Q: The target is pyruvate synthase subunit PorC from Bacillota.

Target sequence: MKQIQLCGSGGQGIITTAIILGEAAVMEGKEVVQYQSYGAEARGGNCKSEVIISKVFINHPKIIKPDIVIALTQKAADKYFSELKGQGILIIDEDLVCKVPKHPNIIKAPLTRLAIDKFGKSLYTNIIMLGLLVRVTKIVSFETIKKAVAMKVPKSTIEKNLKALEIGYNYNIDINEKTVNYKEVQTVG

Starting nanobody: QVQLQESGGGLVQAGGSLRLSCAASERIFRTYYVGWFRQAPGREREFLAQITGLFGDTYYAESVKDRTTISRDNAKNTVYLEMNNLNADDTGIYFCAADKDGPLRTPSEDYYWGQGTQVTVSS

Predicted starting complex, target first:
């Protein structure tokens, strides 16, 4: 059983990304439960989608301690990091999450910058993030997630979304078992 | 260059157990499919087991799943194969393999391969 929280703000494609991931898992014959949480806050408030993926029946559809938290805003990182398992994985957009906690398994990537550099806009950041998630977790195969993206995005955007997925999947990260990009948090003396 | 180095082979008595090690570079340890094949004399390489991703999900060949365990020590960047209740049919060269993109079901020249380690099961 893998418990994944995708966290950010409204308009960042959090829910769409979670739906695509869940579809890919179903295509591989896995059991999936998905929840969305919309903040009662005004526009721009916290948005969270939770995906549980298992090879076996899911009895307890509520996430208690996620295996992965993905945070696309500083607010989301601050709010949801405390829910993460001690050996869980925090994935952040390094352009939008500048102050990171100490944690052994943090993966940083310039997700928004990659989208802007390639496409001239941040619209595809969520699919770049999805590609990175699949690269590091292998929760589904790359071939399966490509099929799910192609099925769920508008037909006219398939090529750009598949390119965004490749960018995230092929992003070269230095993964250390004890510390991944963790040294960026320090006080100026 | 990505390199894989197997160790732990040798002579084992029938009914005994083996534990093989594969040391891999950090670049492939956590985000690749990593696993084991074996090759008996005159036969093709046969998939045994794989472990993949930061979660360490495992998959086993049906023929060996009841007596085989693949595991990983993240601190040592090492993958292990343990196999119990060995018999003469388990004799062969055991290879570590890795690939970025897909499961290790069928042997492929595109995988990174170790040199192999000989396992011989005696009566």

A: The complexes here are all predicted, and every effect on binding is assessed from those models rather than measured.

Q: With residues numbered sequentially along each chain, how does the nanobody fare with R30L and V34M in CDR1 and D101N in CDR3?

A: The calculation strongly disfavors this mutant and cannot place it reliably. Leucine cannot keep R30's salt bridge to target E177, which may contribute. Binder V34 has no stable contact and D101 only grazes target Y169, but their swaps cannot be cleared of blame.

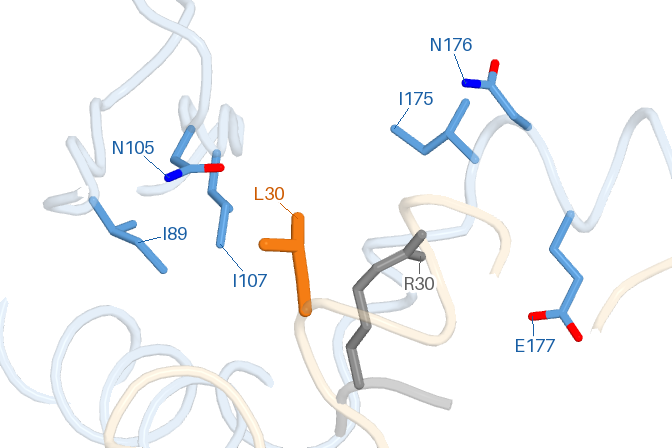
R30L, with the old side chain gray, the new one orange, and target residues including I175 and E177 blue. Each close-up shows one of several predicted models, with close polar atoms joined by dashes; the text counts only contacts that most of the models share.

Q: What about E26M in CDR1 with F55S in CDR2?

A: This pair is heavily disfavored, with no dependable pose. Binder E26 makes no lasting contact, whereas F55 lies against target K2, D67, I68, T137 and I139. A small, polar serine probably leaves that patch uncovered.

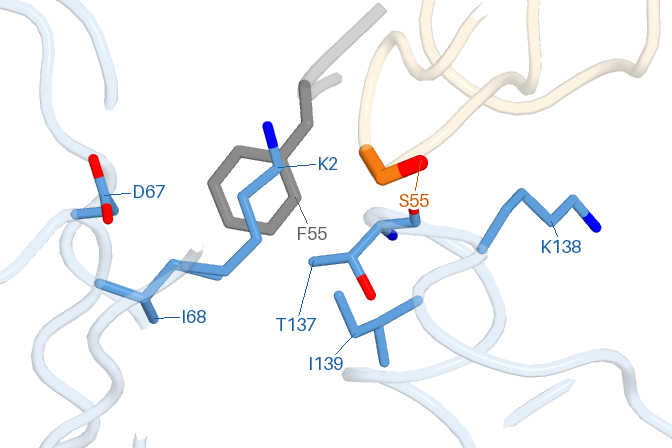
F55S, overlaid on the earlier pose, near target K2, D67 and I68.

Q: And one swap in each CDR: Y32N, L54M and K100Q?

A: The calculation disfavors them by a wide margin, and the pose is uncertain. In the starting design, L54 nestles against target I89, I107 and V136, K100 hydrogen-bonds to target N170, and Y32 brushes target R135. Flexible methionine may fit the hydrophobic patch less well, though the effects cannot be separated.

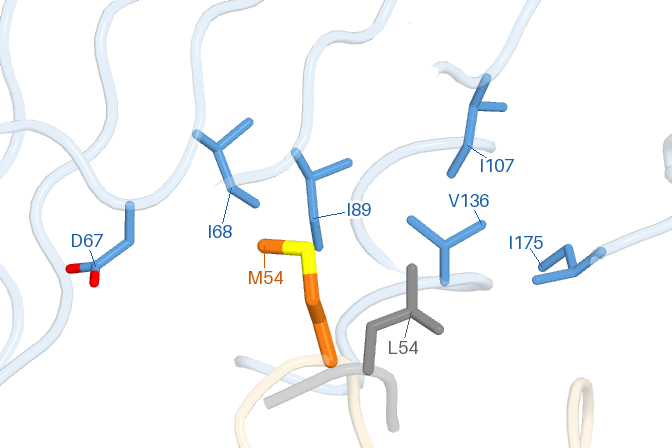
L54M, set on the earlier pose, among target I89, I107 and V136.

Q: How do G53R and L54Y do in CDR2?

A: They are strongly disfavored, yielding no convincing complex. Binder G53 sits close to target V136, T137 and K138, and L54 shares a backbone hydrogen bond with that same V136. Two bulkier side chains plausibly prevent so close an approach.

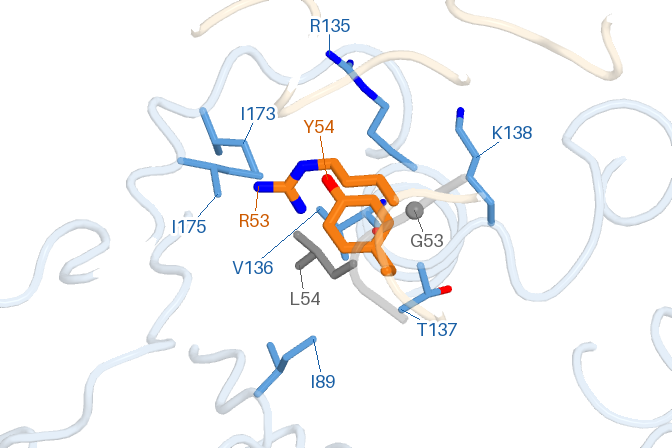
G53R and L54Y on the earlier pose, beside target I89, V136 and K138.

Q: Suppose R30L is paired with K100Y in CDR3?

A: Again the mutant is sharply disfavored, and its placement is unresolved. Leucine forfeits the salt bridge to target E177. Tyrosine removes a positive charge near target R135, which might seem helpful, but its ring may not reproduce lysine's packing there or its hydrogen bond to target N170.

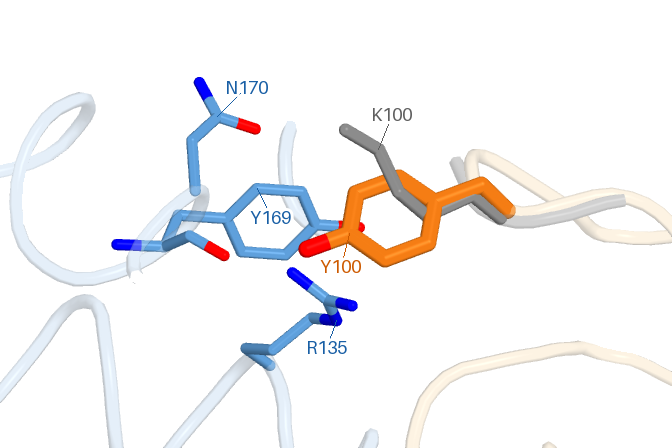
K100Y, overlaid on the earlier pose, with target R135, Y169 and N170.

Q: What happens with D101N and G102R in CDR3?

A: The calculation strongly favors this mutant, which becomes the incumbent. Binder position 101 goes from grazing target Y169 to grazing both it and F142, while position 102 has no steady partner before or after. Elsewhere, binder T31 gains packing against target R135. These small changes do not explain so large a gain, and neither swap can be credited alone.

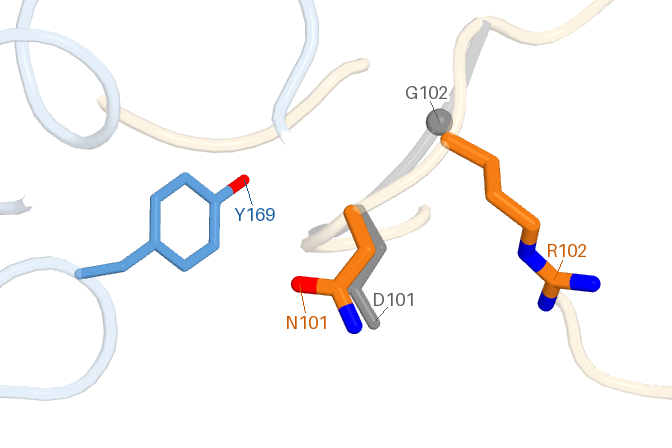
D101N and G102R, shown with target Y169.

Q: On that background, what do T31V and Y32D in CDR1 and G56S in CDR2 do?

A: They are favored, and all three join the incumbent. Valine gives up threonine's hydrogen bond to target R135 but keeps the packing on target R135 and V136 and the backbone hydrogen bond to target K138. Aspartate forms a salt bridge with that arginine, which tyrosine only skimmed, and serine lightly meets target Y182. The pose shifts, and binder K100 loses its backbone bond to target K138. The new charge pair is a plausible source of the gain, though it is not isolated.

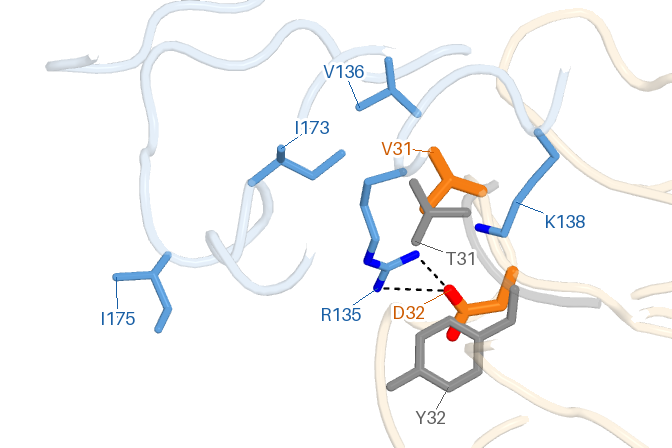
T31V and Y32D beside target R135, V136 and K138.

Q: What about V31M and Y33V in CDR1, with the reversion S56G?

A: That combination is heavily disfavored and finds no reliable pose. In the incumbent, V31 rests on target R135 and V136, and Y33 on target K138. Methionine may be too long for the first site and valine too short for the second. Binder S56 has little contact to lose.

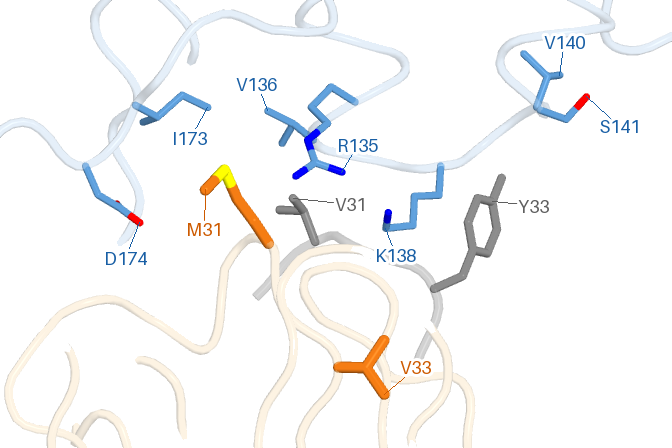
V31M and Y33V near target R135, V136 and K138.

Q: And R30T in CDR1 with G53S and S56F in CDR2?

A: The calculation strongly disfavors these, leaving the pose in doubt. Binder R30 no longer has a stable contact in the incumbent, and G53 and S56 touch the target only lightly. Added bulk might crowd or reshape CDR2, but the contacts offer no firm explanation.

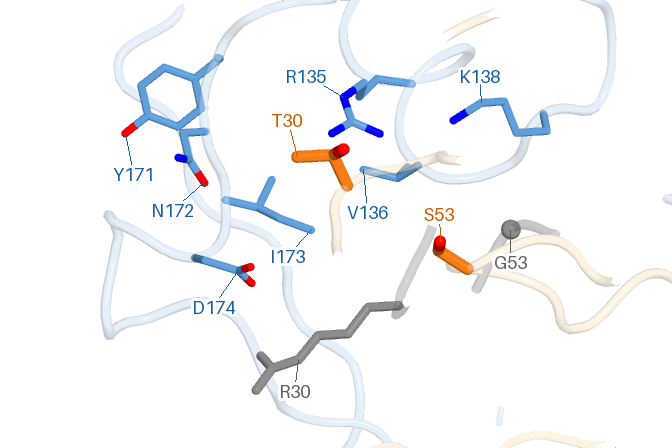
R30T and G53S on the earlier pose, with target V136, K138 and I173.

Q: How does CDR2 take L54I with F55S?

A: The mutant is disfavored by a large margin, without a trustworthy pose. The incumbent's L54 and F55 together cover target I68, I89, I107 and V136. Isoleucine stays hydrophobic but branches nearer the backbone, and serine removes the ring. The damage could come from F55S alone.

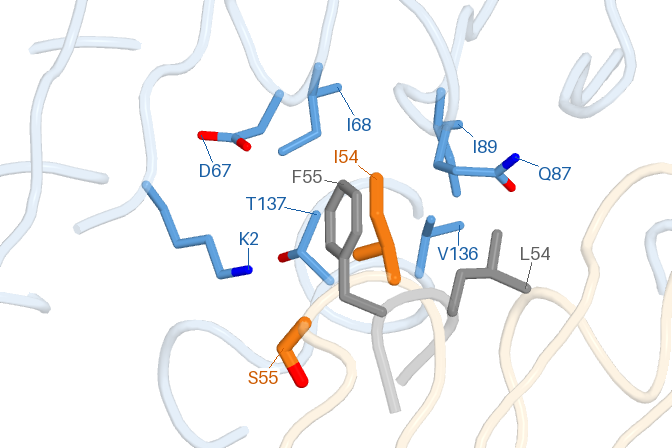
L54I and F55S with target I68, I89 and V136.

Q: What of F55Y, S56E and D57P in the same loop?

A: They are sharply disfavored, and no clear binding arrangement emerges. Proline removes D57's salt bridge to target K2 and constrains the backbone. Tyrosine adds a hydroxyl to a ring that sits on target I68 and I89, while glutamate brings charge near target Y182. Any of these could hurt.

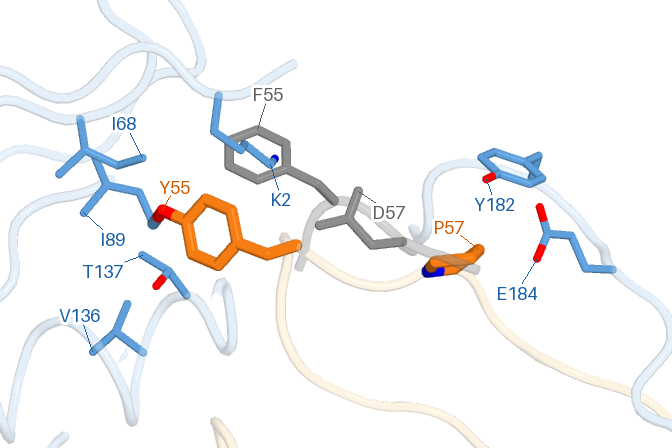
F55Y and D57P near target K2, I68 and Y182.

Q: And L54T, F55M and S56A?

A: The calculation strongly disfavors this mutant too. In a shifted pose, threonine still packs against target V136 and hydrogen-bonds to its backbone, but loses leucine's contacts with target I89 and I107. Methionine keeps phenylalanine's partners and adds target T137, while alanine loses the light touch on target Y182. Binder V31 gains target I173, and binder P103 leaves target S141. Poorer hydrophobic coverage at position 54 is a likely contributor.

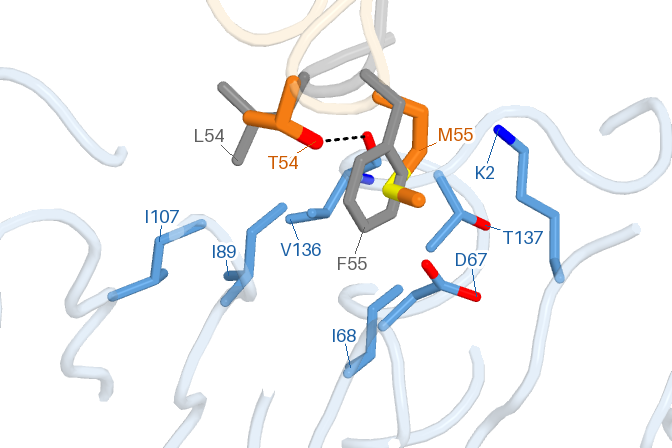
L54T and F55M among target I68, I89, I107 and V136.

Q: What comes of Y33P in CDR1 with D57K in CDR2?

A: The pair is heavily disfavored and cannot be confidently positioned. D57K replaces the salt bridge to target K2 with a likely repulsion. Proline removes the ring lying against target K138 and may distort CDR1.

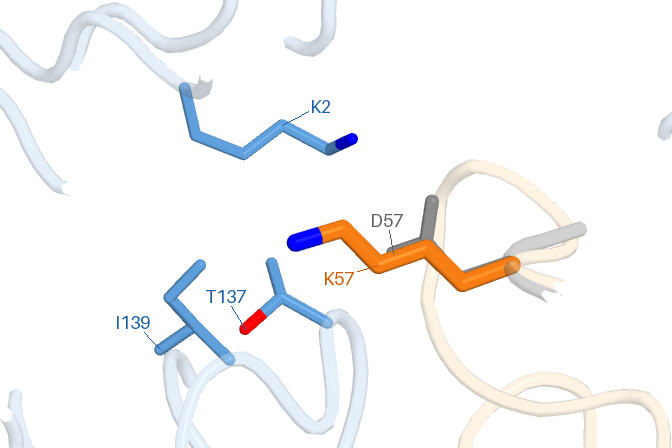
D57K, set on the earlier pose, near target K2, T137 and I139.

Q: How about R27L and D32A in CDR1, plus F55L?

A: These are strongly disfavored, with no settled pose. Binder R27 has no regular partner, but alanine erases D32's salt bridge to target R135. Leucine, although hydrophobic, may cover target I68 and I89 less fully than a flat ring.

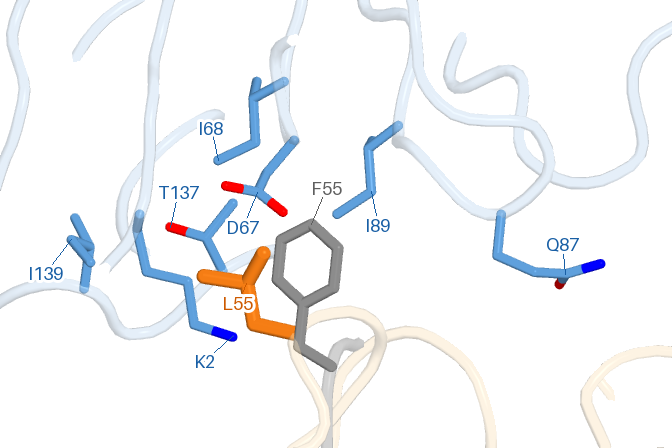
F55L with target K2, I68 and I89.

Q: And R27S and Y33H in CDR1, with T52N in CDR2?

A: The calculation disfavors them by a wide margin. Binder position 27 still has no steady contact, and histidine and asparagine both pack against target K138 as their predecessors do. The backbone hydrogen bond to that lysine passes from binder V31 to K100, and binder P103 loses target S141. These modest changes do not clearly account for the drop.

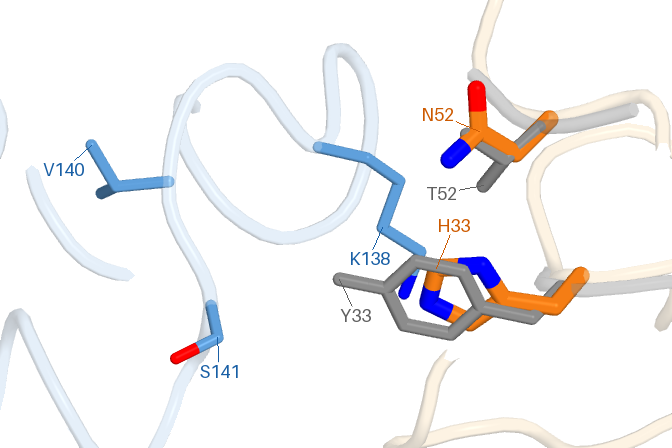
Y33H and T52N beside target K138, V140 and S141.

Q: What do R27N, V31D and L54N do?

A: They are sharply disfavored, giving no credible pose. Binder R27 has no stable contact to lose, but V31 and L54 both lean on target V136. Polar replacements would probably be costly to bury there, even with target R135 near the aspartate.

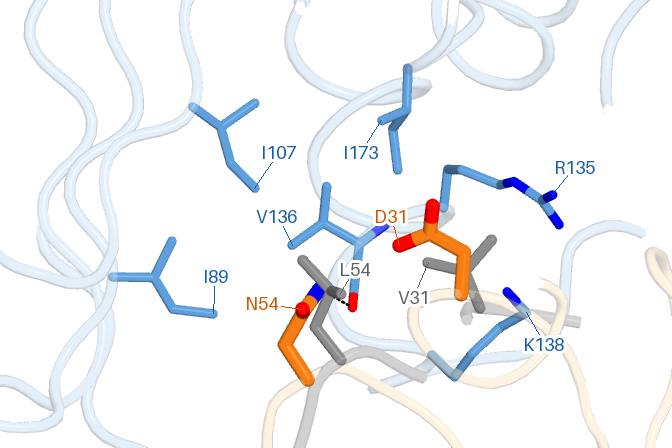
V31D and L54N near target I89, R135 and V136.

Q: And D32G with F55R?

A: This mutant is strongly disfavored, and its placement is unreliable. Glycine abandons the salt bridge to target R135. Arginine puts a positive charge where phenylalanine meets target K2, I68 and I89, probably a poor match despite nearby target D67.

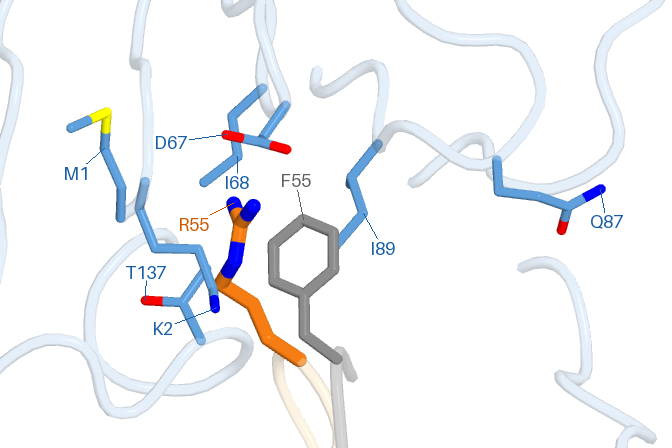
F55R, overlaid on the earlier pose, with target K2, D67 and I68.

Q: Which design comes out best overall?

A: The one carrying T31V, Y32D, G56S, D101N and G102R. The calculation strongly favors it over the start, with moderate confidence in its predicted interface.

Final sequence: QVQLQESGGGLVQAGGSLRLSCAASERIFRVDYVGWFRQAPGREREFLAQITGLFSDTYYAESVKDRTTISRDNAKNTVYLEMNNLNADDTGIYFCAADKNRPLRTPSEDYYWGQGTQVTVSS

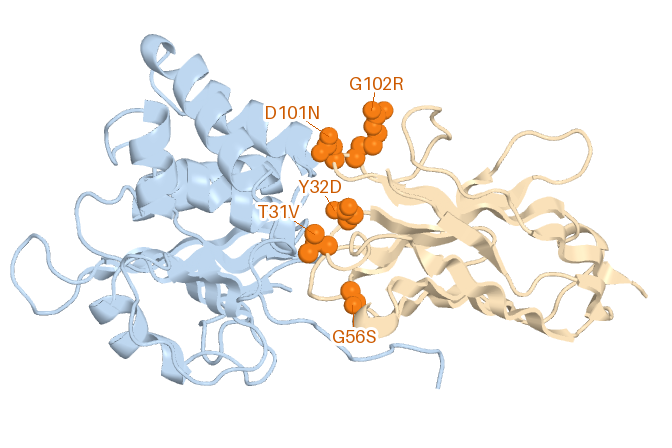
The whole final complex, with the target pale blue, the binder pale orange and side chains that differ from the start as orange spheres.

Q: What does this target want from a binder?

A: The predictions favor a hydrophobic CDR2 tip, with leucine at 54 against target I89, I107 and V136 and phenylalanine at 55 over target K2, D67, I68 and I89. Acidic side chains flank it, binder D57 pairing with target K2 and binder D32 with target R135. A compact V31 sits on target R135 and V136, while binder Y33 and T52 cradle target K138. In CDR3, K100 reaches target Y169 and N170 and P103 meets target S141; framework N74 rests on target Y182. Binder N101 and R102 are favored together, for unclear reasons.

Because the swaps come in groups, each positional preference is an inference. Still, the predictions argue against polar or smaller residues at binder 54 and 55, extra bulk at 53, replacing Y33, and removing or reversing the negative charges at 32 and 57.